Reading mutations in a minibinder against a DUF6292 protein

The target is a DUF6292 domain-containing protein from Amycolatopsis.

Target sequence: MESGFGEAVIRGLHRYVRSVINELGIRGDAFYAQLEPTAGAYIALDRRLPDHPDQDVALVWDERYGWSVALETNSSEDLVMVAYHGLEILPSPAAVAAFTREVWATENASRSSAAPAGIRENDVTLAERLTGYLRPVMVISPHEAAGPRGSRSPSA

Starting minibinder: SEEEARLRRIINRIKQILRYLNERLNALENRMRERREERGEGDEEEEEEEEEDRHMYERLERLIEKMEEDLEAVEEELEEVERRQ

A model of the two together, with the target as the first chain:
């Protein structure tokens, strides 16, 4: 689905990634998201892993494998995955932040460095969840709040 | 053709990413310049923050270079597809 639906999905992915950056408490100086050639995102982290003090770290999302923590090589040409979230493709931003803290705390002892094979994805569900991030969590106007949930029905 | 249309979409997306990354690079450069102009104190915290900004600037430059290489590769692929018509 690549027409106007695809544009909503990429905007949703951007909002989701920004929410993750906010949950991480970092500035987000360098990140990006894309849908093509495959859906993915990259966030540069400003901390290094204790076991790899000479390698930069990134948080990477992929539509097939979900989030992972990766080490960058000298040229940033290759990423070496050191841990995958592994439980779902699109966890909440808070869950991503918790995963990241866990990796630093446990030095990857509780997470696999191998790409997960068993995560199932539902294309419609993923796109729907991503576009859901476009809906603002703002004050609903009085007209909207009264309309759909008006107390027309008795305490049924 | 569908192949040409797909390659053009990829090119457009890469260009959008490059524009965004360059905006980030400029913002970071401006921040580093402002910190340098305010460096009357010269303490260790400001020196550490300056080094962190410089390092992130270099990482951002490498990302931009990678995306520029990707863009060039896709543009060459599109030219090749166009020649086959």
């Amino acid at each position: 689905m690549e027409s106007g639906f695809g544009e909503a999905v990429i905007r949703g992915l951007h909002r989701y990634v920004r929410s993750v950056i906010n949950e991480l408490g970092i500035r987000g100086d360098a990140f990006y998201a894309q849908l093509e050639p495959t859906a993915g995102a990259y966030i540069a982290l400003d901390r290094r892993l204790p076991d790899h003090p000479d390698q930069d770290v990134a948080l990477v999302w992929d539509e097939r494998y979900g989030w992972s923590v990766a080490l960058e090589t000298n040229s940033s040409e290759d990423l070496v995955m050191v841990a995958y979230h592994g439980l779902e493709i699109l966890p909440s931003p808070a869950a991503v932040a918790a995963f990241t803290r866990e990796v630093w705390a446990t030095e990857n002892a509780s997470r696999s460095s191998a790409a997960p094979a068993g995560i199932r994805e539902n294309d419609v569900t993923l796109a729907e969840r991503l576009t859901g991030y476009l809906r603002p969590v703002m004050v609903i106007s009085p007209h909207e709040a009264a309309g759909p949930r008006g107390s027309r029905s008795p305490s049924a | 053709s569908e192949e040409e249309a797909r390659l053009r979409r990829i090119i457009n997306r890469i260009k959008q990413i490059l524009r965004y990354l360059n905006e980030r690079l400029n913002a970071l450069e401006n921040r580093m310049r402002e910190r340098r102009e305010e460096r009357g104190e010269g303490d260790e915290e400001e020196e550490e923050e300056e080094e962190e900004d410089r390092h992130m600037y270099e990482r951002l430059e490498r990302l931009i270079e990678k995306m520029e290489e990707d863009l060039e590769a896709v543009e060459e692929e599109l030219e090749e597809v166009e020649r086959r018509q």

Every structure and binding outcome here is predicted by computer, not measured.

What does R9P/R24K do to the binder's first helix? R9 forms salt bridges with target E2 and E36, while R24 grazes target D29. Computed binding goes down, and the variant has no reliable pose. Proline removes a charge and disrupts helices, making it the likelier cause, though the mutations are not separated.

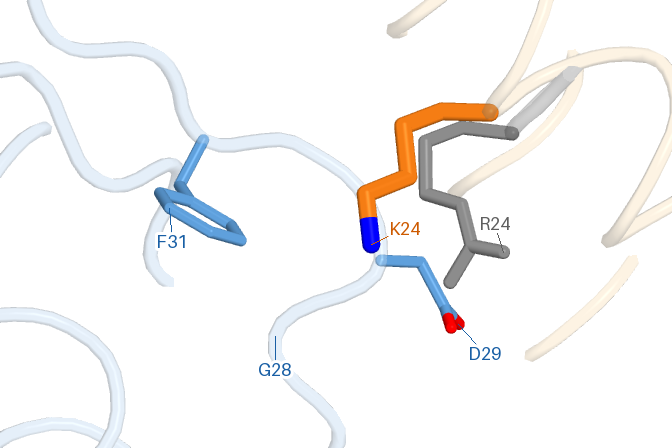
R24K near target G28, D29 and F31, with the old side chain gray, the new one orange and target residues blue. Throughout, dashed lines are the polar contacts of just the one model drawn; some don't hold up in repeat predictions, and the text doesn't count them.

How does the second helix take R62F/L63I? R62 pairs with target D56 and hydrogen-bonds to S76; L63 rests against target Y32 and Y42. The pair is expected to hurt, and placement becomes uncertain. Phenylalanine cannot form a salt bridge, and isoleucine's branch near the backbone may fit the tyrosines less well.

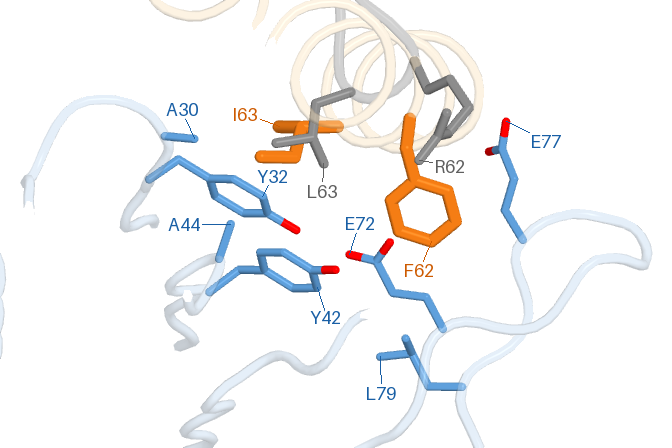
R62F/L63I among target Y32, Y42, E72 and E77.

What about R6E/D53H? Binder R6 only brushes target E36, and D53 forms a salt bridge with target R27. Predicted affinity is lower, with no dependable pose. A glutamate near E36 may be repelled, and histidine gives up the charge pairing; either could matter.

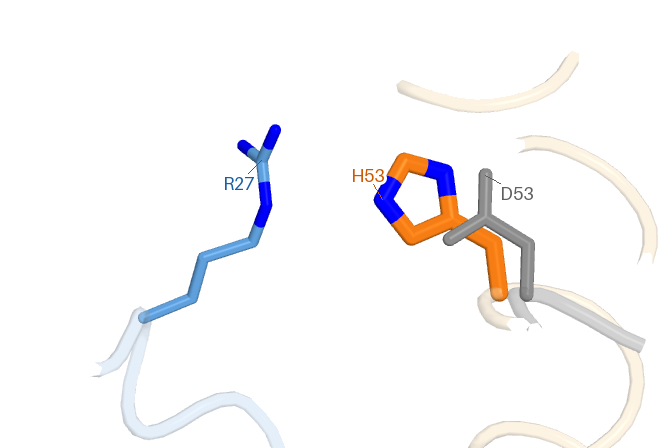
D53H beside target R27.

Where does M56L/L63I lead? Binder M56 lies against target D29 and D46, and L63 against the two tyrosines. Computed binding falls, and the binder finds no convincing position. Both mutations stay hydrophobic, so shape may be the issue, but neither is tested alone.

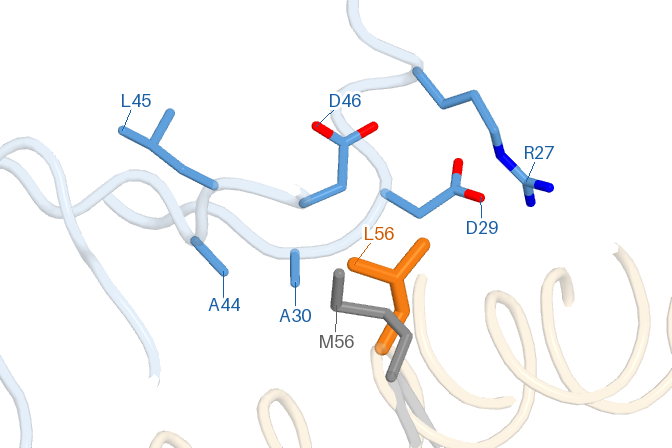
M56L near target D29, A44 and D46.

And R13I/R62N? R13, in the first helix, touches target I10, while R62 bonds to target D56 and S76. This variant is expected to hurt. Without a trustworthy pose we can only infer why: neutral, shorter asparagine probably cannot replace the salt bridge, and isoleucine's part is unclear.

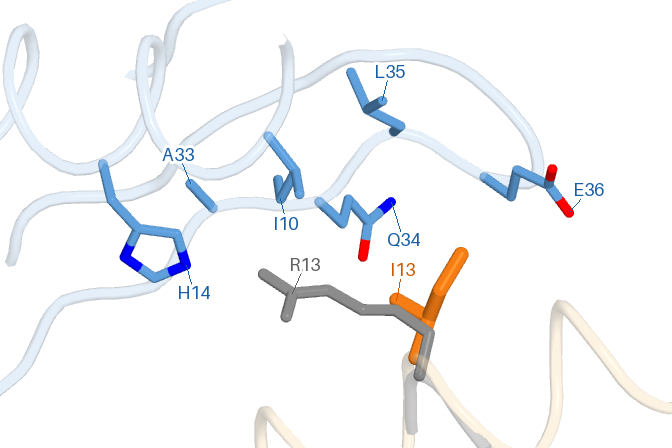
R13I, laid onto the parent's pose, near target I10, Q34, L35 and E36.

What happens with M56L/R59K? Next to M56's contacts with target D29 and D46, binder R59 lies against target A44 and D56, hydrogen-bonds to the L45 and V57 backbone, and forms salt bridges with D56 and E72. Predicted affinity drops and the pose is uncertain. Lysine keeps the charge but probably cannot reach all the partners of arginine's broad guanidinium group. M56L may also contribute.

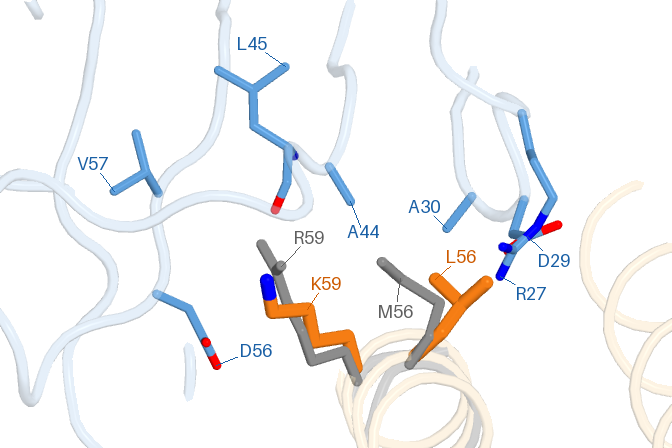
M56L/R59K, laid onto the parent's pose, near target D29, A44, L45, D56 and V57.

What does a charge reversal, R13E, do? Binder R13 leans on target I10. Computed binding goes up sharply, and this variant becomes the parent. E13 nestles against target Q34, L35 and E36 and hydrogen-bonds to the backbone of the latter two, although binder R9 loses its salt bridge with target E2. The carboxylate likely accepts bonds from the loop's backbone NH groups, which would explain an acid thriving beside acidic E36.

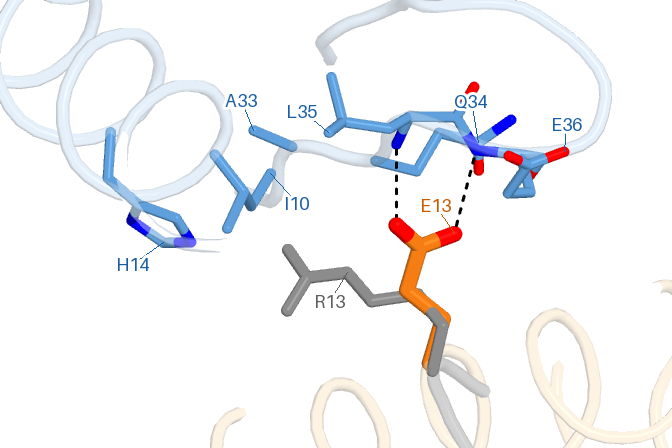
R13E beside target Q34, L35 and E36.

How about another reversal, R31E? Binder R31, in the first helix, touches the like-charged target R27 and pairs with target D29. Predicted affinity is about the same, so the parent stays. E31 pairs with R27, and binder L60 gains contact with D29. One salt bridge seems simply to replace another.

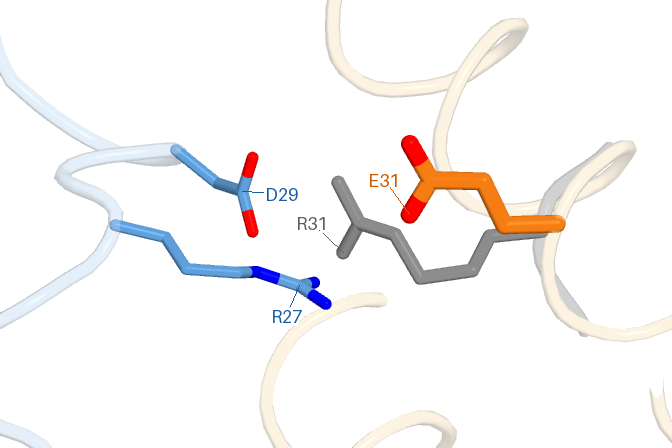
R31E near target R27 and D29.

What of D53K, in the second helix? Binder D53 pairs with target R27 but also sits near acidic D29. The mutation is expected to hurt. K53 makes no lasting target contact, probably because its positive charge turns attraction to R27 into repulsion.

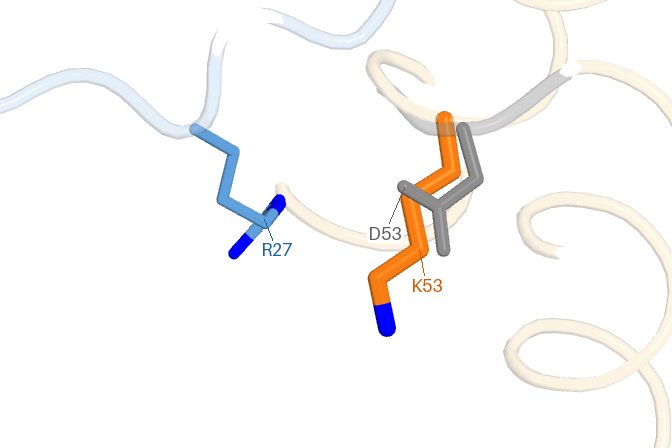
D53K beside target R27.

What follows from R9H/R24F? In this parent, R9 pairs with target E36, and R24 engages target D29 through a salt bridge and a backbone hydrogen bond. Computed binding goes down steeply, leaving no reliable pose. Both charge pairs are presumably lost, and a rigid ring at 24 may crowd the target loop.

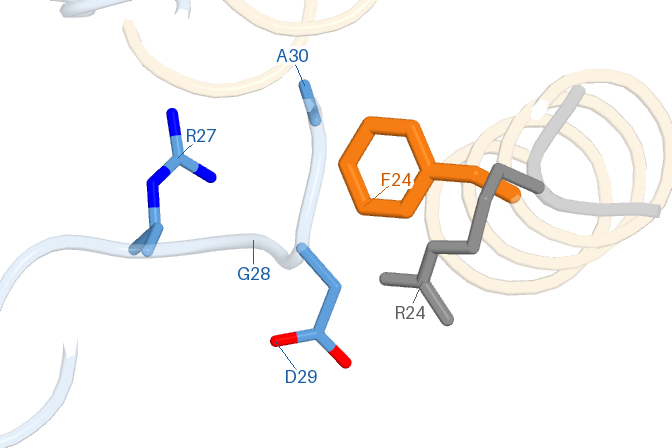
R24F near target R27, G28, D29 and A30.

How does R24Q/M67F compare? R24 holds target D29, whereas M67, in the second helix, has no consistent target contact. Predicted affinity is higher, and both mutations enter the parent. Q24 touches target F31 and hydrogen-bonds to its backbone, while F67 settles against target Y32. An amide suits a strand's backbone and aromatic rings pack well together, so either or both may supply the gain.

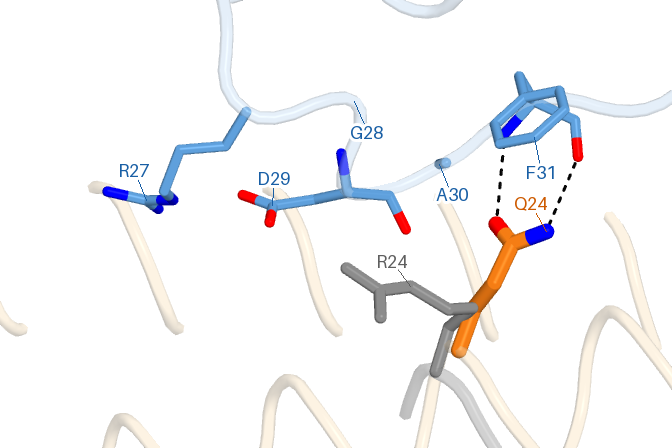
R24Q beside target D29, A30 and F31.

What would R6F/Q24Y do? Binder R6 has no stable target contact, and Q24 has its bond to the target F31 backbone. The pair is expected to hurt badly, and no clear pose emerges. Tyrosine probably cannot reproduce that bond in the space available. This is another setback with a ring at 24, though again a second mutation accompanies it.

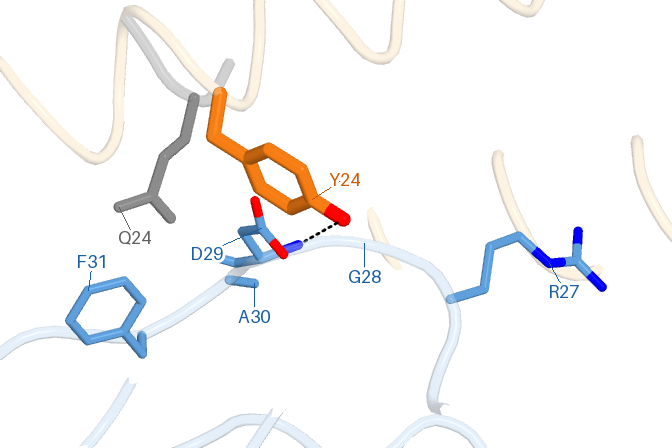
Q24Y near target D29, A30 and F31.

What does R59Q do alone? Binder R59 ties together target A44, L45, D56, V57 and E72. Predicted affinity is far lower. The binder adopts a different pose, in which Q59 merely grazes target E36. Glutamine is shorter and uncharged, so the shift suggests that arginine's network anchors the second helix.

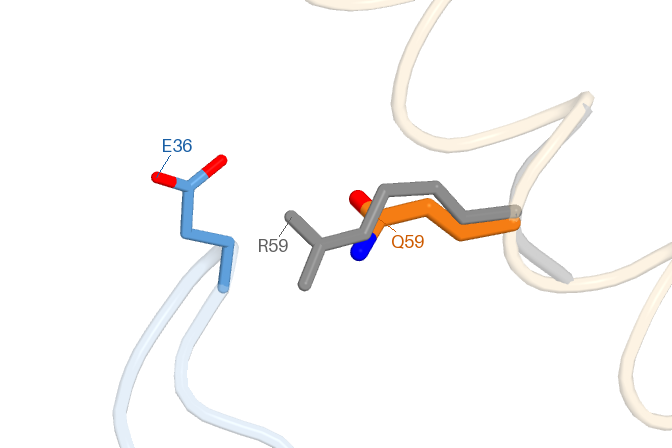
R59Q near target E36, with the old binder laid onto the new pose.

What comes of Y20L/D53Y? Y20, in the first helix, rests on target F31, and D53 lies paired with target R27, close to D29. Computed binding goes up, giving a new parent. L20 touches both target F31 and Y32, Y53 lies against R27, and binder Q24 gains contact with target A30. Leucine may fit more snugly, while tyrosine may offer arginine a ring face without repelling D29. The credit cannot be divided, but the salt bridge at 53 appears dispensable.

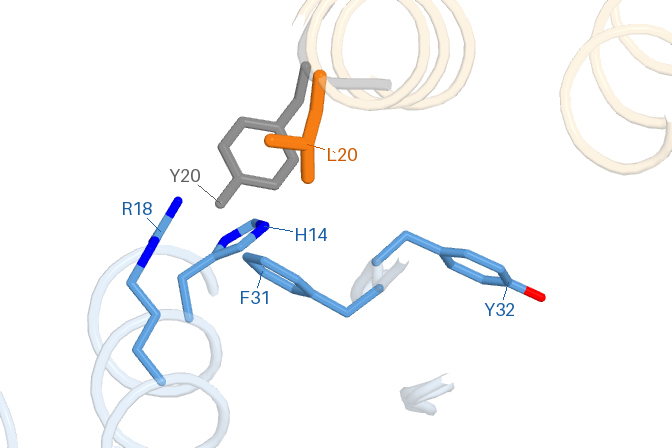
Y20L among target H14, R18, F31 and Y32.

Now what about R31Y/R62Q? Binder R31 pairs with target D29 close to R27, and R62 pairs with target D56. Predicted affinity falls a long way, with no settled pose. Position 31 tolerated glutamate, whereas every variant replacing R62 has lost ground, so R62Q is the stronger suspect, although tyrosine could also be at fault.

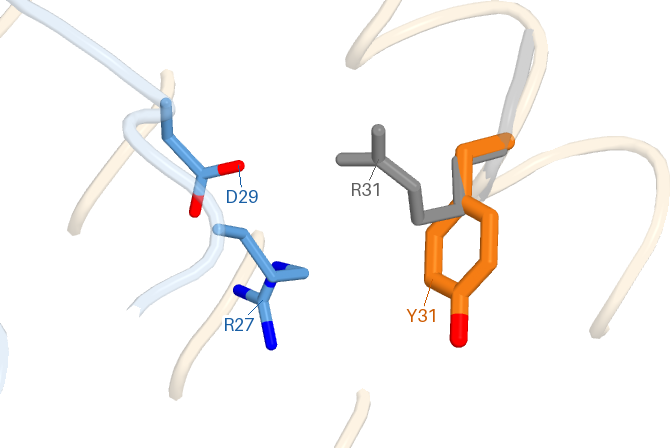
R31Y, laid onto the parent's pose, near target R27 and D29.

And how does E13I/L60D fare? Binder E13 bonds to the target L35 and E36 backbone, and L60, in the second helix, covers target A30. The variant is expected to hurt greatly, and its placement is unreliable. Isoleucine's side chain cannot make those hydrogen bonds, and aspartate would put a charge against alanine, near acidic target D29. Both plausibly contribute.

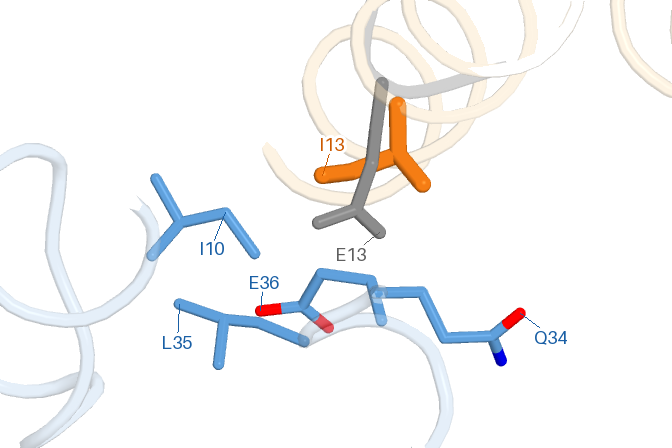
E13I, laid onto the parent's pose, near target Q34, L35 and E36.

The best design overall carries R13E/Y20L/R24Q/D53Y/M67F. Its predicted binding is far better than the starting design's, and its modelled interface is confident.

Final sequence: SEEEARLRRIINEIKQILRLLNEQLNALENRMRERREERGEGDEEEEEEEEEYRHMYERLERLIEKFEEDLEAVEEELEEVERRQ

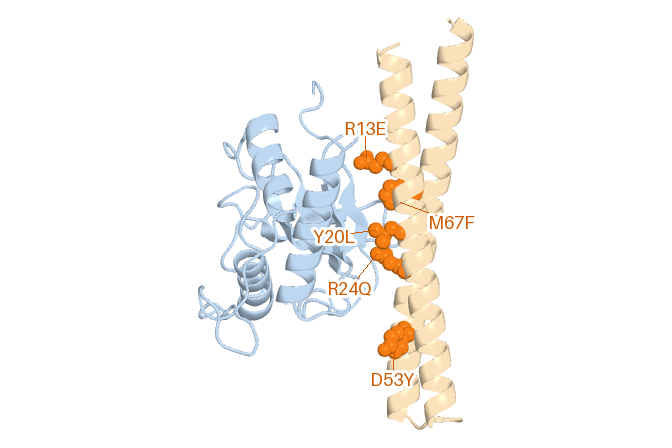
The whole final complex, with the target pale blue, the binder pale orange and side chains that differ from the start as orange spheres.

So what does this target want? The predictions most clearly favor glutamate at binder position 13, bonding to the target L35 and E36 backbone, and arginine at 59, joining target D56 and E72 to nearby backbone. Single mutations support both.

With less direct evidence, they favor hydrophobic side chains over the target's strands and adjoining loop: I17, L20 and F67 against target F31 or Y32, L63 against Y42, L60 against A30, and M56 against D29, A44 and D46. Around these, the best design has glutamine at 24 for the target F31 backbone, tyrosine at 53 for target R27, and H55 and R62 for target D56. Position 31 accepts arginine or glutamate.

The predictions argue against lysine at 53 and glutamine at 59. Paired mutations also counsel against replacing R62, proline in the first helix, aromatic rings at 24, an acid at 60, and assuming that similar side chains are interchangeable at 56, 59 or 63.